# Mutating an antibody against a Pseudomonas DUF6957 protein

The target is a DUF6957 family protein from Pseudomonas: MAAKTFPGKAFCVVKQWILIDLTVTPVEREKLTSLGLLPMTLFAHEIVLDSKGRFQSGMWVRSNFGKSFTEDYMFETKSTVYLLWGSGLRKEASIGAAFSMKAA

The starting antibody Fv, with its heavy chain (HC) and light chain (LC) each numbered sequentially: VH: QVQLVQSGAEVKKPGASVKLSCKASGFTFTDNYISWVRQAPGQGLEWMGEIMPEIGDTNYAQKFQGRVTITADTSTSTAYMELSSLRSEDTAVYYCARREMPEDFGPSTKKYDYLDSWGQGTLVTVSS VL: DIQMTQSPSSLSASVGDKVTITCHASQGISNYLAWYQQKPGKAPKPLIYAASSLQSGVPSRFSGGGSGADYTLTISSLQPEDFATYYCQQHYSIPWTFGQGTKVEIK

In silico complex, binder last:
């Protein structure tokens, strides 16, 4: 599915994921929209598979801004389509908090 | 080659404001954070805040909240820091520095989120 | 906020000595620890990131170690150009915070 919809783009199957709705100002939202971006980012505690081998299975990952979120499981960024496997969380955070998240 | 070139030294009286500039070259200005760090004479380094130039998002250290304003002009690749209500203890060298922002961050990309390139510093002297 | 405490605040050493500086974080920081070198009148220069990874162009006599909340910078054989002030900085979470510095002086 992801390879057909986003040909040539990396895909990354993730578990224990958190979709983050970014708390942005109206000016920030306008800038994101003009760039084709969503005020959303992803943090996942566990990579199951990364199609281009950039990250090892079992590692965590943090994305940049989303471009699209479709069918409740395909979170697209500039570099990657994240395939959200299993249950996860949806949270709100500032851009600064979201873009500094790390796991142990 | 990554460069951050800062504006010249400033002398201010207490209660005034100062606005410093930091011009970037040799990297994609919009894909990074620009931080401001100060150092009072004989003292350590103190992070003041940062900006993501593409979006304009800012983070400020609590100590400076309400007095510091960080802005960016993407058309000139320049970040600015304005500090208001100056006091003598604001006498310091002010640095800008780059914090690189990757597309995907994980354990194998730990080389991000530190200050990997620094400007030359700008001395601000606040005296009556 | 994560507080960073360096030890010692200063030290005197001779060329060829092994020097060790410690940095303590007020919580675990998962090896997100950078070291900077600063000479008088100059901007800080990055040496180490991620606790133990050398920045490009940094001599191999510099090394970083530690984990959790406690980290070290080691200079295996001190050279004349290494007399400077050294700062640790956590890059684990905002706000980014620095240690107070360690001045390394010629004996």
């Amino acid at each position: 599915m992801a390879a057909k919809t986003f040909p040539g783009k990396a895909f990354c199957v993730v578990k224990q994921w958190i979709l983050i709705d970014l708390t942005v100002t109206p000016v920030e939202r306008e800038k994101l929209t003009s760039l084709g971006l969503l005020p959303m980012t992803l943090f996942a505690h566990e990579i199951v598979l990364d199609s281009k081998g950039r990250f090892q299975s079992g590692m965590w990952v943090r994305s940049n801004f989303g471009k699209s979120f479709t069918e409740d499981y395909m979170f697209e960024t500039k570099s990657t389509v994240y395939l959200l496997w299993g249950s996860g969380l949806r949270k709100e955070a500032s851009i600064g908090a979201a873009f500094s998240m790390k796991a142990a | 080659q990554v460069q951050l070139v800062q504006s010249g030294a400033e002398v201010k009286k207490p209660g005034a404001s100062v606005k410093l500039s930091c011009k970037a070259s040799g990297f994609t200005f919009t894909d990074n954070y620009i931080s401001w760090v100060r150092q009072a004479p004989g003292q350590g380094l103190e992070w003041m805040g940062e900006i993501m130039p593409e979006i304009g998002d800012t983070n400020y250290a609590q100590k400076f909240q309400g007095r510091v304003t960080i802005t960016a002009d993407t058309s000139t690749s320049t970040a600015y820091m304005e500090l208001s209500s100056l006091r003598s203890e604001d006498t310091a060298v002010y640095y800008c520095a780059r914090r690189e922002m990757p597309e995907d961050f994980g354990p194998s990309t730990k080389k991000y989120d530190y200050l990997d390139s620094w400007g030359q510093g700008t001395l601000v002297t606040v005296s009556s | 906020d994560i507080q960073m405490t360096q030890s010692p605040s200063s030290l005197s050493a001779s060329v060829g000595d092994k020097v060790t500086i410690t940095c303590h974080a007020s919580q675990g920081i998962s090896n997100y620890l950078a070291w900077y070198q600063q000479k008088p009148g100059k901007a800080p220069k990055p040496l180490i990131y991620a606790a133990s990874s050398l920045q490009s162009g940094v001599p191999s006599r510099f090394s970083g170690g530690g984990s959790g909340a406690d980290y070290t910078l080691t200079i295996s054989s001190l050279q004349p150009e290494d007399f400077a002030t050294y700062y640790c900085q956590q890059h684990y979470s905002i706000p980014w915070t620095f240690g107070q510095g360690t001045k390394v002086e010629i004996k």

All structures and mutation effects here come from computation, with nothing measured at the bench.

## Trial 1: HC I55A + P107Y + T109W + D113Y

HC I55A + P107Y + T109W + D113Y badly underperforms the starting design in silico. Originally, HC I55 nestles against target E28, L32 and F65, HC P107 rests on target M59 and W60, and HC T109 grazes target F55. HC D113 forms salt bridges with target R62 and K102.

The variant cannot be placed reliably on the target. Lost hydrophobic bulk, lost charge pairing or crowding by the new aromatic rings could each be responsible. The starting design remains the current lead.

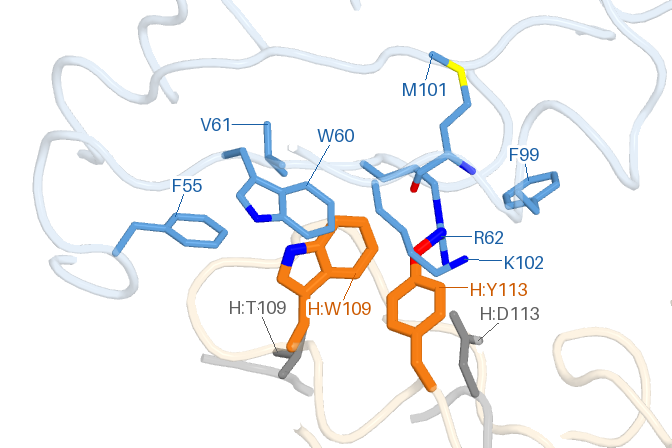
HC D113Y and T109W near target F55, R62 and K102, with old side chains gray, new ones orange and target residues blue. Only one of the repeated predictions is pictured each time, with dashes for its possible hydrogen bonds; the discussion ignores those that don't recur across predictions.

## Trial 2: HC G106A

HC G106A performs about as well as the current lead in silico and is not kept. The glycine skims target F55 and W60, while alanine settles against F55. There seems to be room for a methyl group, but little reward for adding one.

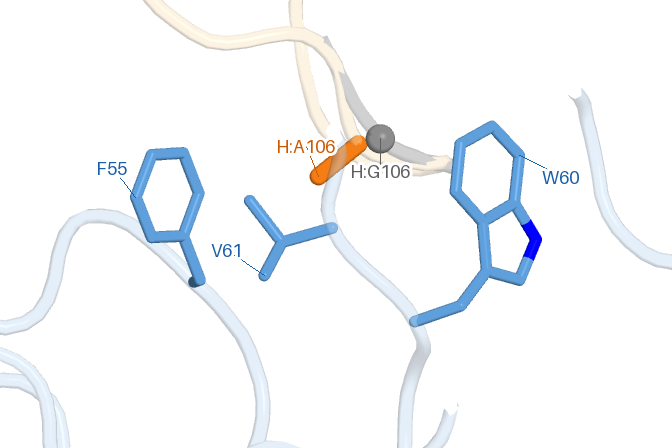
HC G106A beside target F55, W60 and V61.

## Trial 3: HC F105R + D113N

HC F105R + D113N is predicted to bind far more weakly than the current lead. HC F105 lies against target W60, R62 and K102 and shares a backbone hydrogen bond with R62, while HC D113 pairs with both basic residues. No dependable binding geometry emerges for the variant. Adding a positive charge and removing a negative one plausibly suits this basic patch poorly.

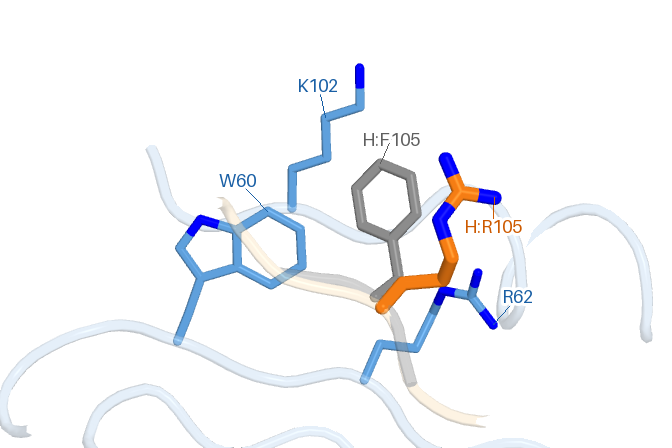
HC F105R with target W60, R62 and K102.

## Trial 4: HC G56R + LC Y92T

With HC G56R + LC Y92T, predicted binding is much weaker. In the current lead, HC G56 only brushes target E28, whereas LC Y92 leans on target K102 and hydrogen-bonds to it through the backbone. The variant's placement is uncertain. Threonine may cover too little of the lysine, or the HC loop may need glycine's flexibility.

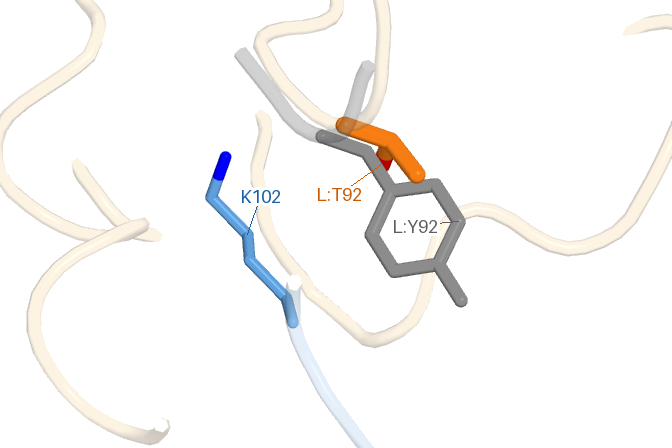
LC Y92T near target K102, with the variant overlaid on the earlier design's pose.

## Trial 5: HC G56N + LC Y32K

HC G56N + LC Y32K underperforms in silico by a wide margin. It replaces the glycine near target E28 and an aromatic ring that lies against target K102, and yields no trustworthy complex. A lysine could repel target K102, although losing the glycine is again a possible cause.

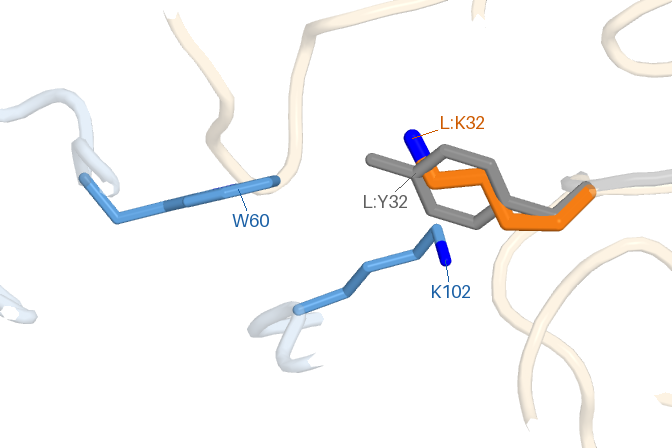
LC Y32K near target W60 and K102, superimposed on the earlier design's pose.

## Trial 6: HC E103L + G106S + LC Y32L + I94P

The combination HC E103L + G106S + LC Y32L + I94P is predicted to bind more weakly. HC E103 shares a backbone hydrogen bond with target N64 and contacts target K78, and leucine keeps neither. HC S106 contacts target F55 and V61 and hydrogen-bonds to the backbone of target W60. LC L32 still meets target K102, and LC P94 sits more firmly on target S100.

Elsewhere, some contacts form, but HC D104 loses its salt bridge to target R54 and HC F105 slips off target K102. This suggests an unfavorable shift of the long CDR-H3 loop, which cannot be pinned on one mutation.

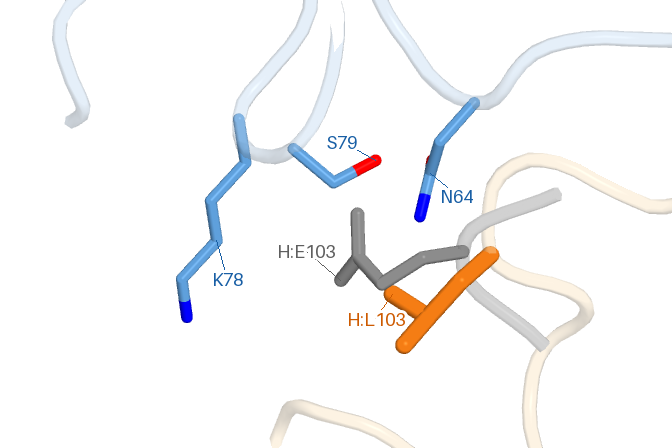
HC E103L alongside target N64, K78 and S79.

## Trial 7: HC I55N + E103Y

Binding is predicted to weaken sharply with HC I55N + E103Y. The variant has no reliable pose, leaving only the old contacts as clues. Asparagine is a polar substitute for an isoleucine that meets hydrophobic target L32 and F65. Tyrosine may also be too bulky for the glutamate's place by target N64 and K78.

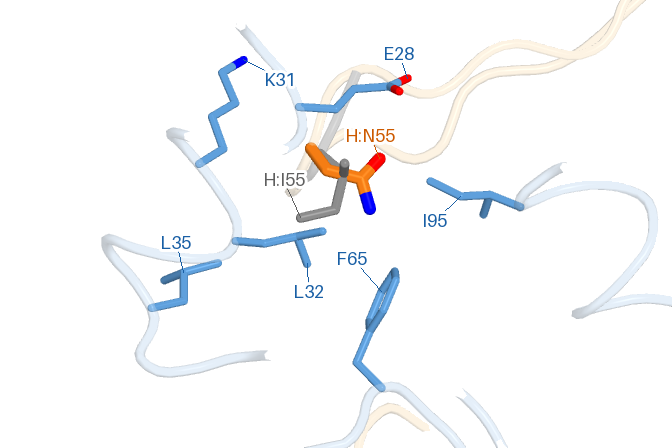
HC I55N among target E28, K31, L32 and F65, overlaid on the earlier design's pose.

## Trial 8: HC N59D + P107F + T109V + LC Y32M

HC N59D + P107F + T109V + LC Y32M underperforms the current lead in silico. HC F107 keeps proline's contact with target M59 but misses target W60, and HC V109 loses the light touch on target F55. HC position 59 still scarcely reaches target G96, and LC position 32 stays against target K102.

Despite new hydrogen bonds to target N64 and T77, HC D104 parts from target R54 and F55. Proline's rigidity may help hold this loop in shape, though that is not tested alone.

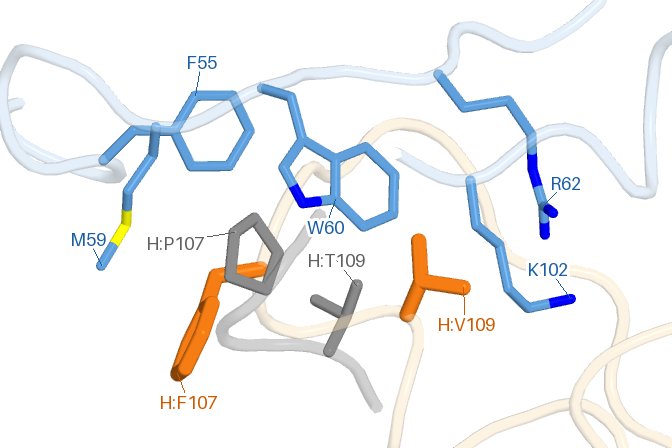
HC P107F and T109V near target F55, M59 and W60.

## Trial 9: LC Y92W

LC Y92W is predicted to bind more tightly and becomes the current lead. Like tyrosine, tryptophan lies against target K102 and makes a backbone hydrogen bond to it. The unchanged contacts do not explain the gain, but the broader ring may cover the lysine's long side chain better.

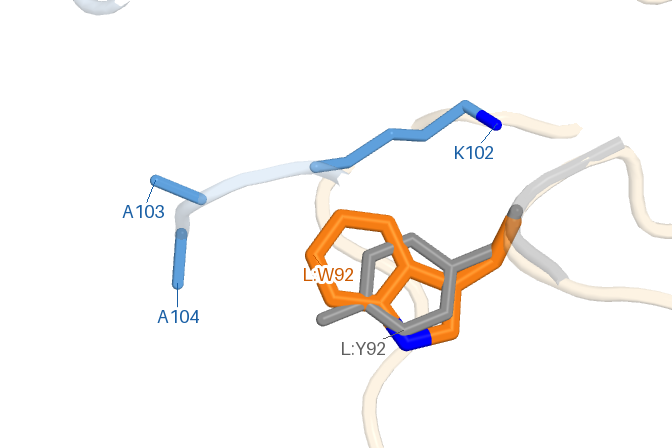
LC Y92W beside target K102, A103 and A104.

## Trial 10: HC I55H + D57N + D113N + LC I94Y

Adding HC I55H + D57N + D113N + LC I94Y makes the design underperform severely in silico. It removes a like-charge pairing between HC D57 and target E28, but also sacrifices hydrophobic HC I55 and the charge that pairs HC D113 with target K102. LC I94, which only grazes target G96 and S100, becomes bulkier. No convincing complex results, and the changes at HC 55 and 113 are recurring suspects.

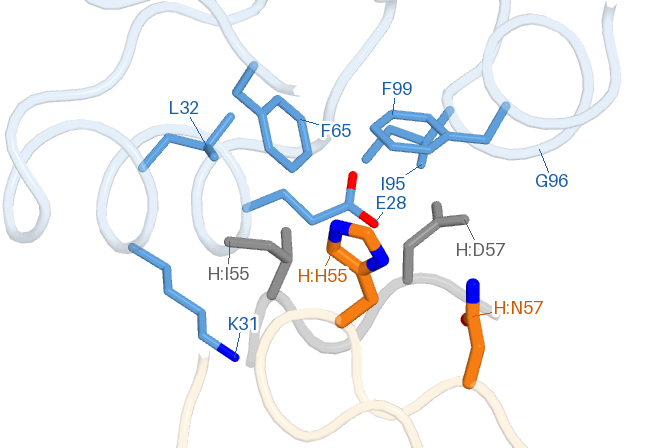
HC I55H and D57N near target E28, L32, F65 and I95.

## Trial 11: LC Y32F

LC Y32F is predicted to bind more weakly than the current lead. Phenylalanine retains the contact with target K102 and adds one with target W60, so the contacts offer no clear explanation. Only the hydroxyl is removed, which suggests that it contributes in some subtler way.

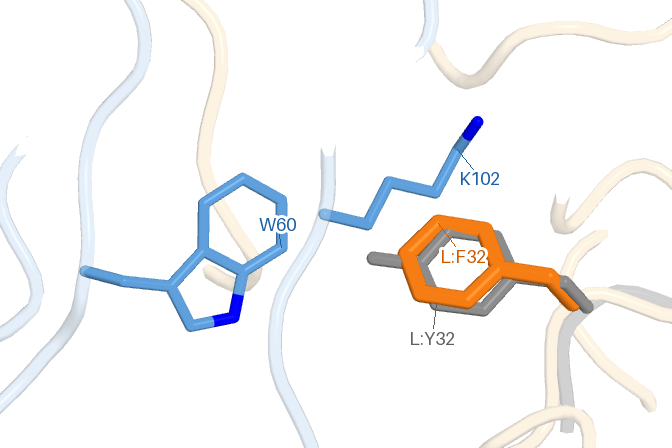
LC Y32F with target W60 and K102.

## Trial 12: HC M101T + F105Y

The pair HC M101T + F105Y underperforms in silico. HC position 101 trades a faint contact with target N64 for one with target R62. HC F105 sits only loosely on the target in the current lead's model, whereas tyrosine engages target W60, R62 and K102 much as the starting phenylalanine does. These contacts do not account for the decline, and either mutation could cause it.

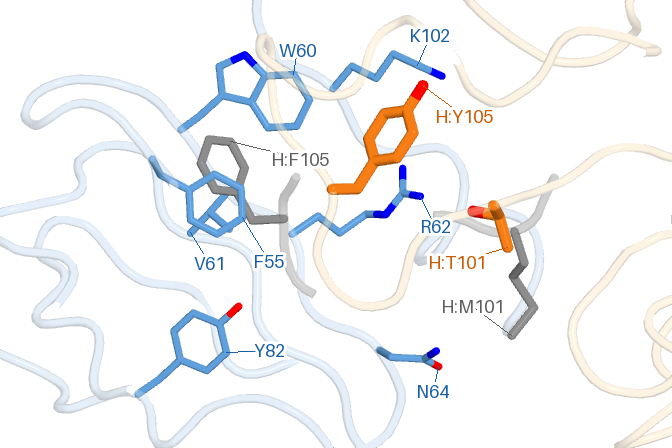
HC F105Y and M101T near target W60, R62, N64 and K102.

## Trial 13: HC E54L + D57S

HC E54L + D57S outperforms the current lead in silico and is carried forward with LC Y92W. Leucine keeps the glutamate's contact with target L35 and also reaches target F65. Serine gives up the aspartate's contact with target I95, but turns a likely repulsion with target E28 into a hydrogen bond. Nearby, HC I55 picks up target K31, while HC M52 leaves target I95.

Both mutations appear to suit this hydrophobic patch with its acidic edge, but their contributions cannot be separated.

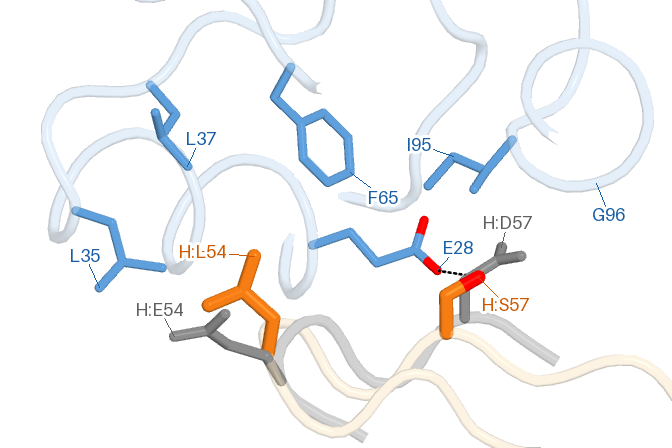
HC E54L and D57S beside target E28, L35, F65 and I95.

## Trial 14: HC D104E + K110E + K111T + LC W96L

With HC D104E + K110E + K111T + LC W96L, the design is predicted to bind more tightly, and all four mutations join the current lead. HC E104 retains the contact with target F55 and hydrogen bond to target S79, but loses the salt bridge to target R54 and hydrogen bond to target Y82. HC positions 110 and 111 make no lasting contact before or after, and LC position 96 loses a faint one with target K102.

The benefit may be indirect: HC S108 now engages target F55 and the Q56 backbone, and HC M101 meets target F99. Replacing two lysines also makes the loop more negative, which could suit the basic surface nearby.

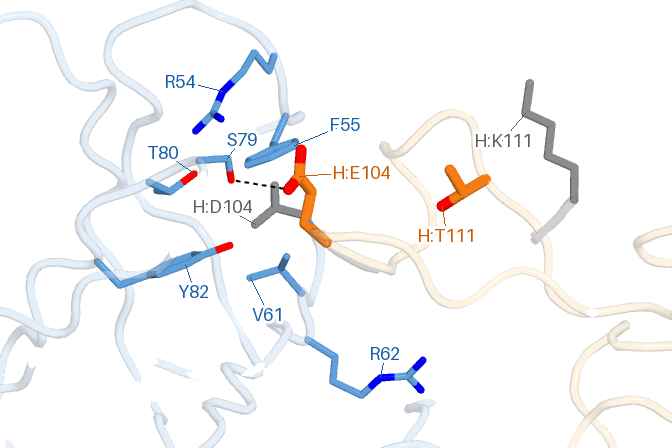
HC D104E and K111T with target R54, F55, S79 and Y82.

## Trial 15: HC F105R

On its own, HC F105R is predicted to bind far more weakly and is dropped. Arginine keeps the contact and backbone hydrogen bond with target R62, but places a like charge beside it and loses target W60 and K102. HC M101, E103 and S108 lose contacts too. Repulsion and lost aromatic packing probably unsettle the loop together.

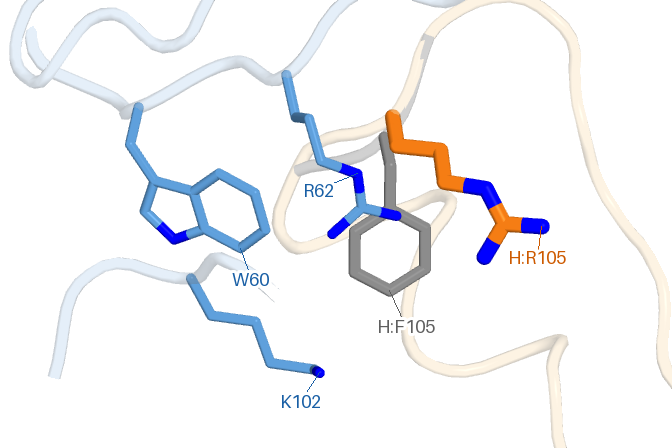
HC F105R beside target W60, R62 and K102.

## The final design: HC E54L + D57S + D104E + K110E + K111T + LC Y92W + W96L

The best design combines the mutations from trials 9, 13 and 14. It far outperforms the start in silico, and its interface is modelled with confidence.

Its sequence is: VH: QVQLVQSGAEVKKPGASVKLSCKASGFTFTDNYISWVRQAPGQGLEWMGEIMPLIGSTNYAQKFQGRVTITADTSTSTAYMELSSLRSEDTAVYYCARREMPEEFGPSTETYDYLDSWGQGTLVTVSS VL: DIQMTQSPSSLSASVGDKVTITCHASQGISNYLAWYQQKPGKAPKPLIYAASSLQSGVPSRFSGGGSGADYTLTISSLQPEDFATYYCQQHWSIPLTFGQGTKVEIK

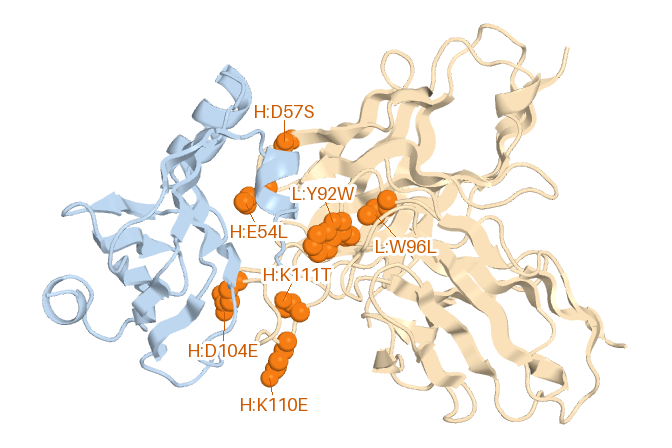
The final complex, with the target pale blue, the binder pale orange and side chains that differ from the start as orange spheres.

## What this target wants from a binder

The predictions favor phenylalanine at HC 105, against target W60, R62 and K102. They also favor surrounding target K102 with tryptophan at LC 92, tyrosine at LC 32 and aspartate at HC 113, though the aspartate is only tested in combinations.

Around target L32, L35 and F65, the preferred design offers hydrophobic HC M52, L54 and I55, with a small, neutral hydrogen-bonding residue at HC 57 facing target E28. In CDR-H3, it pairs HC E103 with target N64 and K78, HC E104 with target F55 and S79, and HC P107 with target M59 and W60. These residues are supported as groups rather than individually.

The clearest thing to avoid is arginine at HC 105, and removing the LC Y32 hydroxyl also weakens predicted binding. Every variant replacing HC I55, G56 or D113 fares much worse in silico, so those positions look best left alone, even though each such variant carries other mutations too.